User: The target is a bacterial DUF5348 domain-containing protein: MLKEGYLFLNDGKRFAIDGYYWTCGDSIEIYDDGEWLKGRIEANNDGQYYATDGLWVIYLKEGLKVRAVD

The starting binder is a nanobody, numbered sequentially along its chain: QVQLQESGGGLVQAGESLRLSCAASGGTLSDYAMGWFRQAPGKEREFVASIIWDPPFTYAMDFVKGRFTISRDNSKNTLYLQMNSLKPEDTAVYYCAAGSNTSWRPRDSSYFYWGQGTQVTVSS

Predicted complex (target, then binder):
Amino acid sequence: MLKEGYLFLNDGKRFAIDGYYWTCGDSIEIYDDGEWLKGRIEANNDGQYYATDGLWVIYLKEGLKVRAVD
Amino acid sequence: QVQLQESGGGLVQAGESLRLSCAASGGTLSDYAMGWFRQAPGKEREFVASIIWDPPFTYAMDFVKGRFTISRDNSKNTLYLQMNSLKPEDTAVYYCAAGSNTSWRPRDSSYFYWGQGTQVTVSS
Repeated sequence: MLKEGYLFLNDGKRFAIDGYYWTCGDSIEIYDDGEWLKGRIEANNDGQYYATDGLWVIYLKEGLKVRAVD
Repeated sequence: QVQLQESGGGLVQAGESLRLSCAASGGTLSDYAMGWFRQAPGKEREFVASIIWDPPFTYAMDFVKGRFTISRDNSKNTLYLQMNSLKPEDTAVYYCAAGSNTSWRPRDSSYFYWGQGTQVTVSS
């Protein structure tokens, strides 16, 4: 079952939803403009997380609608 | 608030090259994802190429890949599009655009500021 929710920063500075959190290399789906976009988490040199599949880039922030990928 | 001005368009023969310039004022290029779009008469505006500073990434659509190169000169706050091996199908108004560095997709809605456009006409 896919877990779906709105991102928040947990106490460990990971982006999370209820019952799930992401780190570098994890797959994530982000809801953007009516579409689910599948990508992988990466970090820039300043330690800021973004998701990408090589065709788009979305920096993670609180409030993004996301879901876990099985 | 960011103002963009394109230049370098004109009439050329098929197979020739042009370099388009986009001068930015009221903001710094490296704060934005920068892109080029084009619109031919009677067609929808289409994405051509983009450059993002962080992560450092350039992307060009397949129909121009290998022929067009996007680049920048930060000291002049100017974006370029080098267009080689031009074809009549490349005839269009070319637009420079600036958009989000943090939520970027190769589409119009990712861009907030637009130039007025510069006409490129390629005759056979």

How does it sit?

Expert: Every structure and binding outcome here is computed, and nothing is measured. The binder's CDR3 pairs backbone to backbone with a target strand, T102 with target Y59 and W104 with target V57. Binder R105 forms salt bridges with target D32 and E35, and R107 with D33. In CDR2, P55 rests against target Y50, V57 and Y59, while D54 hydrogen-bonds to target N44. This design is our initial reference.

User: Is predicted binding gained or reduced with Y59W+S103G in the binder?

Expert: Greatly reduced, and no reliable bound structure emerges. Binder Y59 in CDR2 lies against target L55, while S103 in CDR3 only grazes target D32, V57 and I58. Tryptophan may be too bulky, or glycine may loosen the paired backbone; the variant cannot separate these effects.

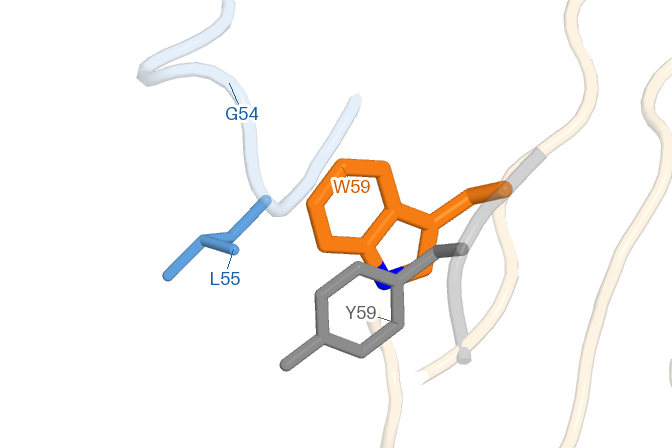
Y59W near target G54 and L55, with the old side chain gray, the new one orange and target residues blue. In every panel, a dashed line is a polar contact in that particular model; the discussion ignores those that don't recur across predictions.

User: Does W104L+R107K reduce the modelled affinity?

Expert: No, it raises it, and this variant becomes the reference. In CDR3, L104 gives up tryptophan's contact with target W56 but keeps the backbone bond to V57. K107 pairs with both target D33 and E35, where arginine reached only D33. Binder F57 also gains contact with target V57, and P106 with L55. Better charge pairing may help, though neither substitution can be credited alone.

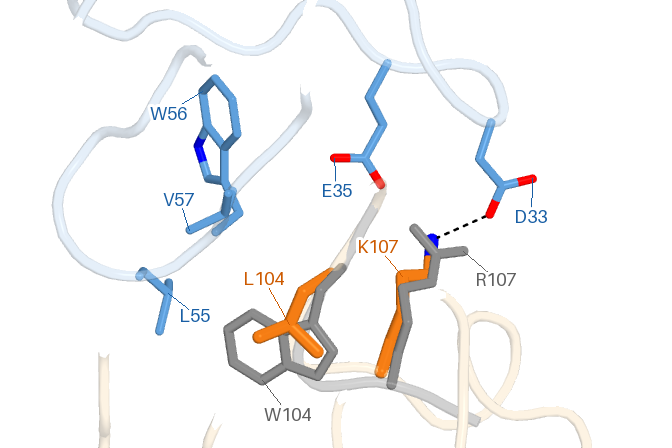
W104L+R107K with target D33, E35, L55, W56 and V57.

User: I'm tempted to drop D54E from the panel. Would that mean missing a better binder?

Expert: No, it is predicted to bind about the same. The longer acid in CDR2 escapes the like charge of target D46 but loses the hydrogen bond to N44, so the effects may cancel. We keep D54.

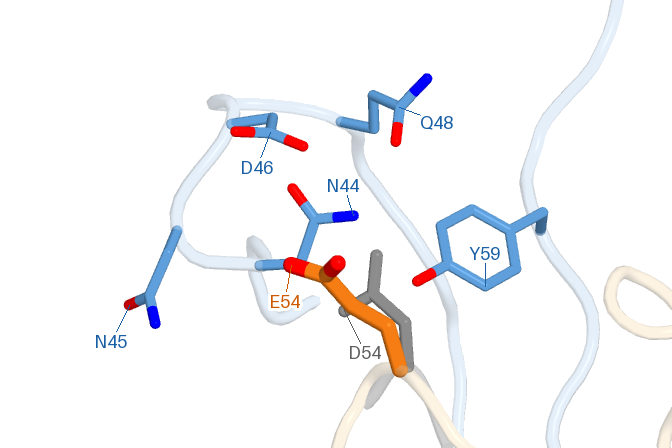
D54E with target N44, D46 and Y59.

User: Is binding expected to be gained or reduced with S103K?

Expert: Gained. Serine only brushes target V57 and I58, whereas lysine lies against target D32 and forms a salt bridge with it. Another positive charge plausibly suits this acidic patch. K103 joins L104 and K107 in the reference.

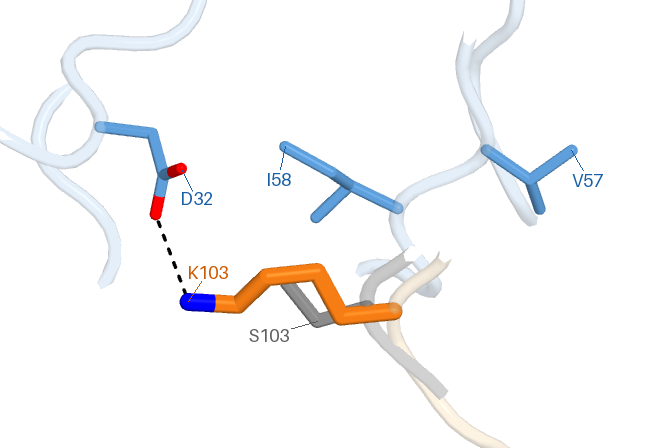
S103K with target D32, V57 and I58.

User: Does P55T reduce the predicted affinity?

Expert: Yes, sharply, leaving no dependable binding arrangement. The binder's proline nestles against target Y50, V57 and Y59. Threonine is more polar and restrains the backbone less, so it may sacrifice both that fit and the shape of CDR2.

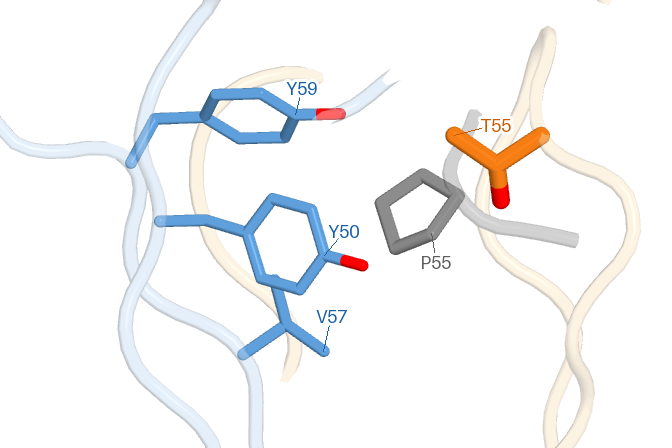
P55T with target Y50, V57 and Y59.

User: Would skipping L104P mean missing a better binder?

Expert: No, skip it; computed binding falls steeply, and the complex cannot be placed with confidence. Binder L104 holds target V57 through its backbone. Proline has no amide hydrogen and fits poorly in strands, so it probably disrupts that pairing.

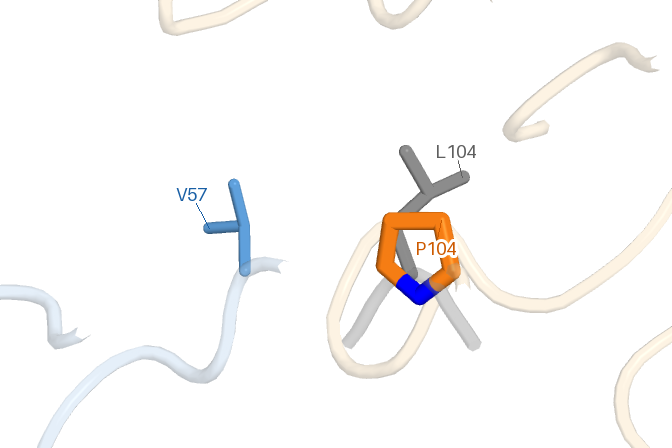
L104P with target V57.

User: Is modelled binding gained or reduced with P55S?

Expert: Heavily reduced. Serine keeps none of proline's steady contacts with target Y50, V57 and Y59, and neighboring binder D54 loses its hydrogen bonds to target N44 and Y59. As with threonine, a small polar residue seems unable to seat this loop.

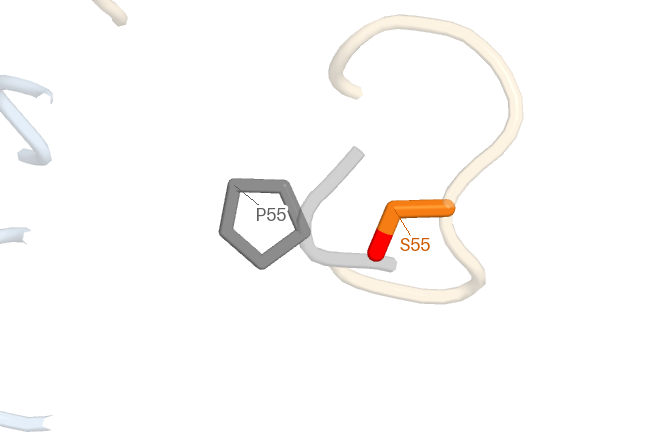
P55S, with the old binder laid onto the new pose and no target residue close enough to draw.

User: Does D54F+K107H reduce the expected affinity?

Expert: Yes, by a lot. Binder F54 keeps the backbone bond to target Y59 but loses N44. Histidine, mostly uncharged at neutral pH, gives up K107's salt bridges to target D33 and E35. That loss is a plausible cause, but phenylalanine may contribute too.

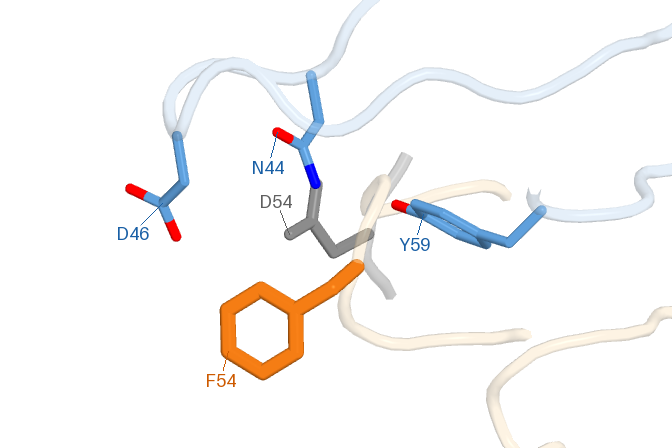
D54F with target N44, D46 and Y59.

User: I'm inclined to leave out F57G. Would I miss a better binder?

Expert: No, the prediction is about level. Removing this CDR2 ring ends its contacts with target G54, L55 and V57, but binder Y59 picks up G54 and V57, which may compensate. The reference retains F57.

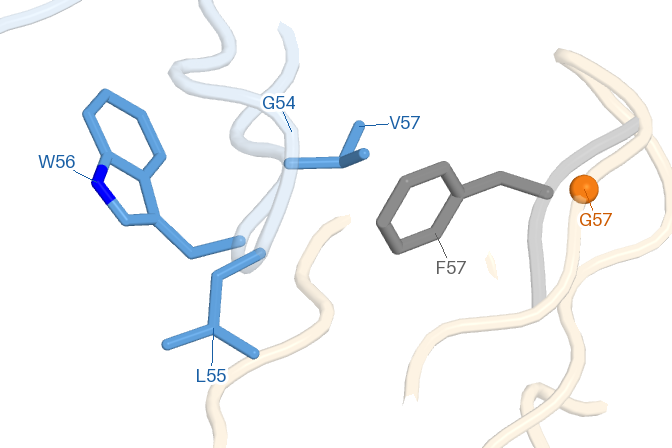
F57G with target G54, L55 and V57.

User: Is predicted binding gained or reduced with R105K?

Expert: Strongly reduced. Lysine preserves the salt bridges to target D32 and E35 and the contact with L37, but no longer lies against W56. Binder S109 also loses its hydrogen bond to target D33. Charge alone seems insufficient: arginine's flat guanidinium group may be needed against the tryptophan ring.

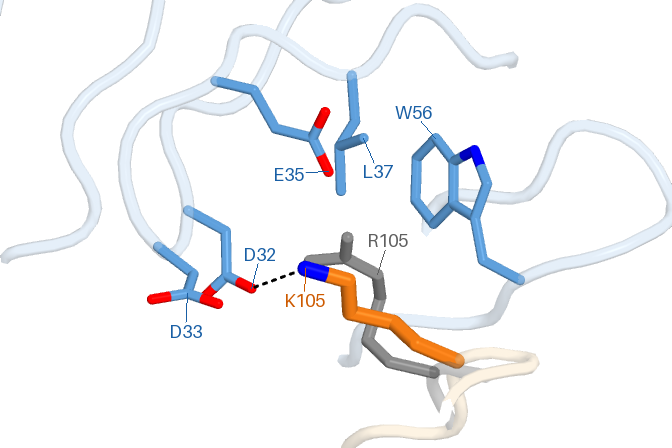
R105K with target D32, E35, L37 and W56.

User: Does N101L+L104I reduce the computed affinity?

Expert: Yes, markedly. At CDR3 position 101, both residues merely skim target Y59. I104 keeps the backbone bond and adds side-chain contact with target V57, while binder P55 loses V57 and F57 loses L55. The branched isoleucine might displace CDR2, but its effect isn't isolated.

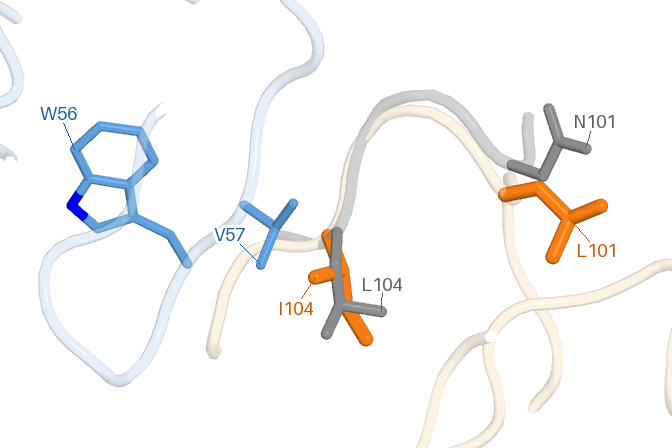
N101L+L104I with target W56 and V57.

User: If I drop P55R, do I miss a better binder?

Expert: No, predicted binding declines, though less than with serine or threonine. Arginine hydrogen-bonds to target Q48 and Y59 but abandons Y50 and V57, and binder D54 loses its hold on target N44 and Y59. The new bonds apparently repay only part of proline's fit.

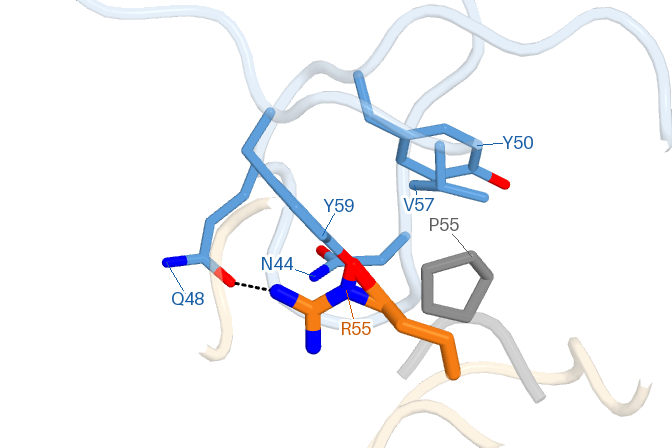
P55R with target Q48, Y50, V57 and Y59.

User: Is binding expected to be gained or reduced with F57I+L104R?

Expert: Much reduced. Binder I57 only grazes target Y50 and V57, losing the ring's packing. R104 keeps the strand pairing, touches target V57 and hydrogen-bonds to the backbone of G54 and L55, while binder P55 loses V57. Since position 57 tolerates glycine, arginine crowding CDR2 is a suspect, although isoleucine could also be responsible.

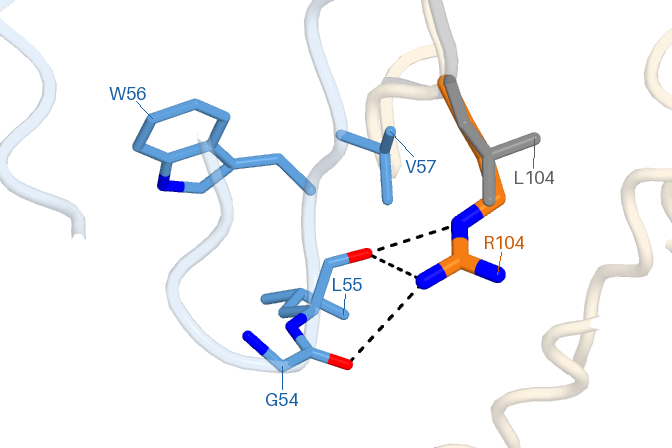
L104R with target G54, L55, W56 and V57.

User: Does I52M reduce the modelled affinity?

Expert: No, it raises it. In the current reference, this CDR2 isoleucine has no lasting contact with the target, whereas methionine packs against target V57. Its longer, flexible, nonpolar side chain probably bridges the gap. M52 is carried into the new reference.

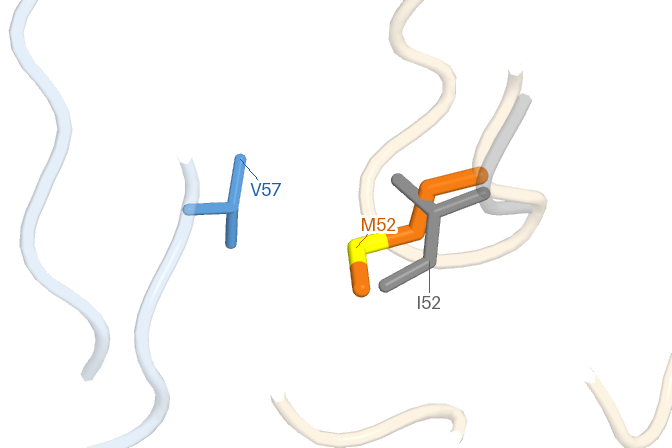
I52M with target V57.

User: I'm tempted to drop N101P. Would that cost me a better binder?

Expert: No, computed binding is about the same. Asparagine and proline both make only glancing contact with target Y59. Position 101 precedes the paired stretch of CDR3, which may explain why proline is tolerated here. N101 stays.

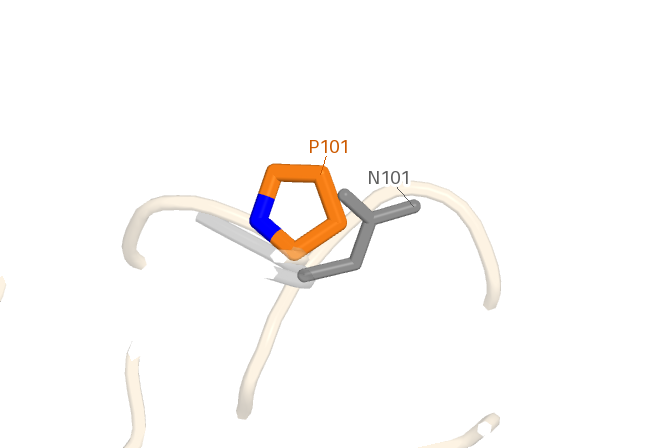
N101P, with no target residue close enough to draw.

User: Is predicted binding gained or reduced with W53S?

Expert: Neither; it's essentially unchanged. At this CDR2 position, neither residue touches the target consistently, so the large ring seems to contribute little. Binder P106 gains contact with target L55, but the reference stands.

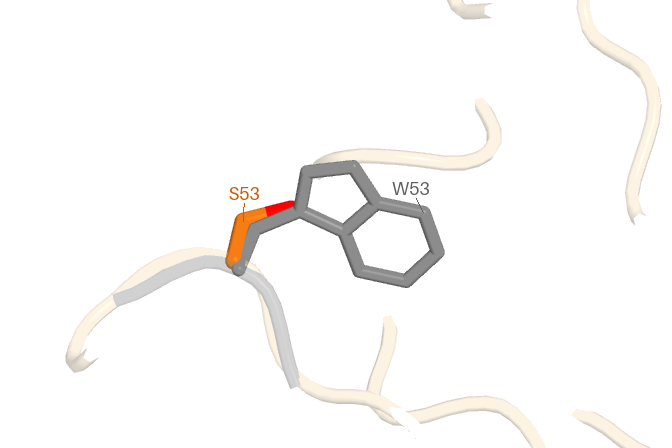
W53S, with no target residue near enough to show.

User: Does F57W reduce the expected affinity?

Expert: Yes, it does. The larger ring keeps target G54 and V57 but trades L55 for T52, and binder K107 loses a hydrogen bond to the backbone of target D33. With glycine tolerated here, the likelier problem is extra bulk shifting the binder.

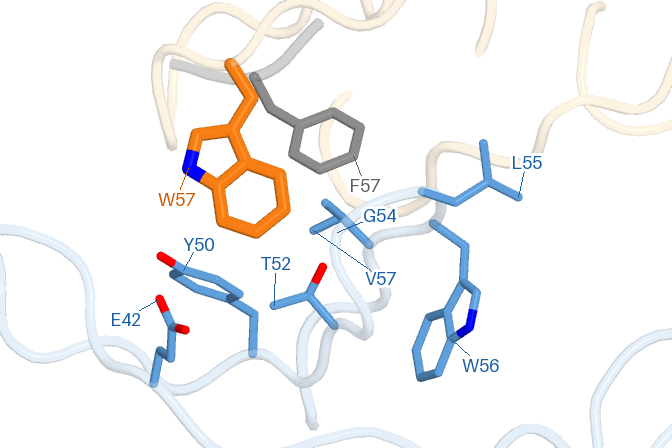
F57W with target T52, G54, L55 and V57.

User: Would omitting N101D mean missing a better binder?

Expert: No, modelled binding hardly moves. Aspartate, like asparagine, only brushes target Y59, so its charge presumably has little to interact with. The reference is unchanged.

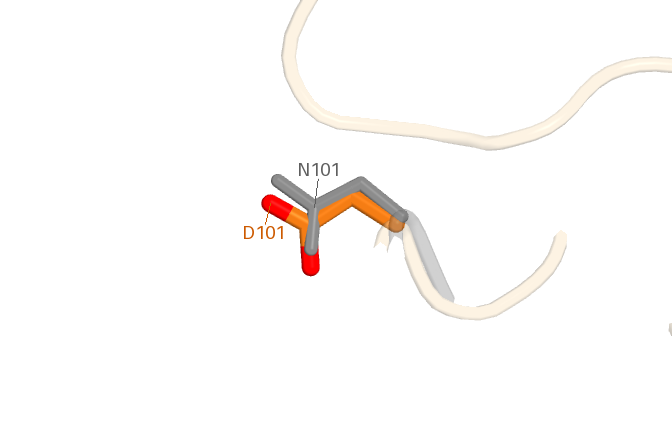
N101D, with no target residue close enough to draw.

User: Is computed binding gained or reduced with D54Y?

Expert: Neither; it's about the same. Tyrosine replaces the like-charge encounter with target D46 with hydrogen bonds to that residue's side chain and backbone. However, the hydrogen bond to target N44 goes, and binder P55 loses contact with target V57. These changes may offset each other, and D54 stays.

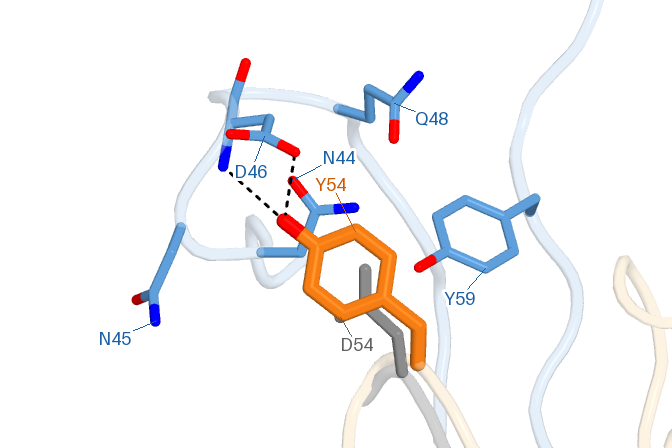
D54Y with target N44, D46 and Y59.

User: Which design comes out best overall?

Expert: The one carrying I52M+S103K+W104L+R107K. It is predicted to bind far better than the start, with moderate confidence in the modelled interface.

Its sequence is: QVQLQESGGGLVQAGESLRLSCAASGGTLSDYAMGWFRQAPGKEREFVASIMWDPPFTYAMDFVKGRFTISRDNSKNTLYLQMNSLKPEDTAVYYCAAGSNTKLRPKDSSYFYWGQGTQVTVSS

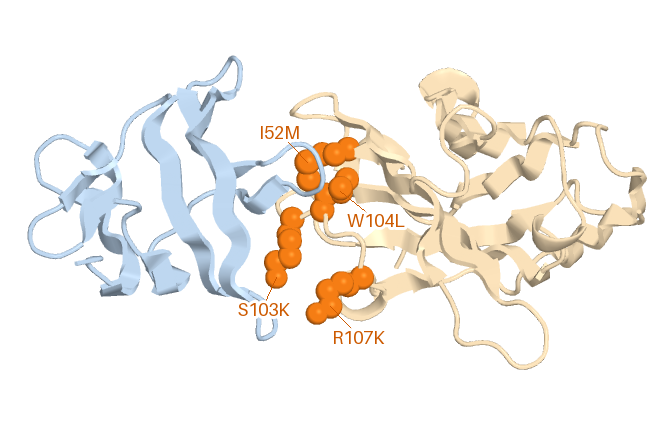
The whole final complex, with the target pale blue, the binder pale orange and side chains that differ from the start as orange spheres.

User: What does this target want from a binder?

Expert: The predictions favor a CDR3 that pairs its backbone with target V57 and Y59, through binder positions 104 and 102, and offers positive charges to target D32, D33 and E35. Lysine suits position 103, while 105 favors arginine, which also covers target W56. L104 and K107 are favored as a pair.

In CDR2, they favor proline at 55 against target Y50, V57 and Y59, and a flexible hydrophobe, methionine, at 52 reaching target V57. Binder positions 53, 54, 57 and 101 accept some variation, without a predicted gain.

They argue against replacing P55, or putting proline at 104, lysine at 105 or tryptophan at 57. Isoleucine or arginine at 104 and histidine at 107 also warrant caution, although each appears only alongside another substitution. New contacts seem to help most when they leave the strand pairing and the seating of CDR2 intact.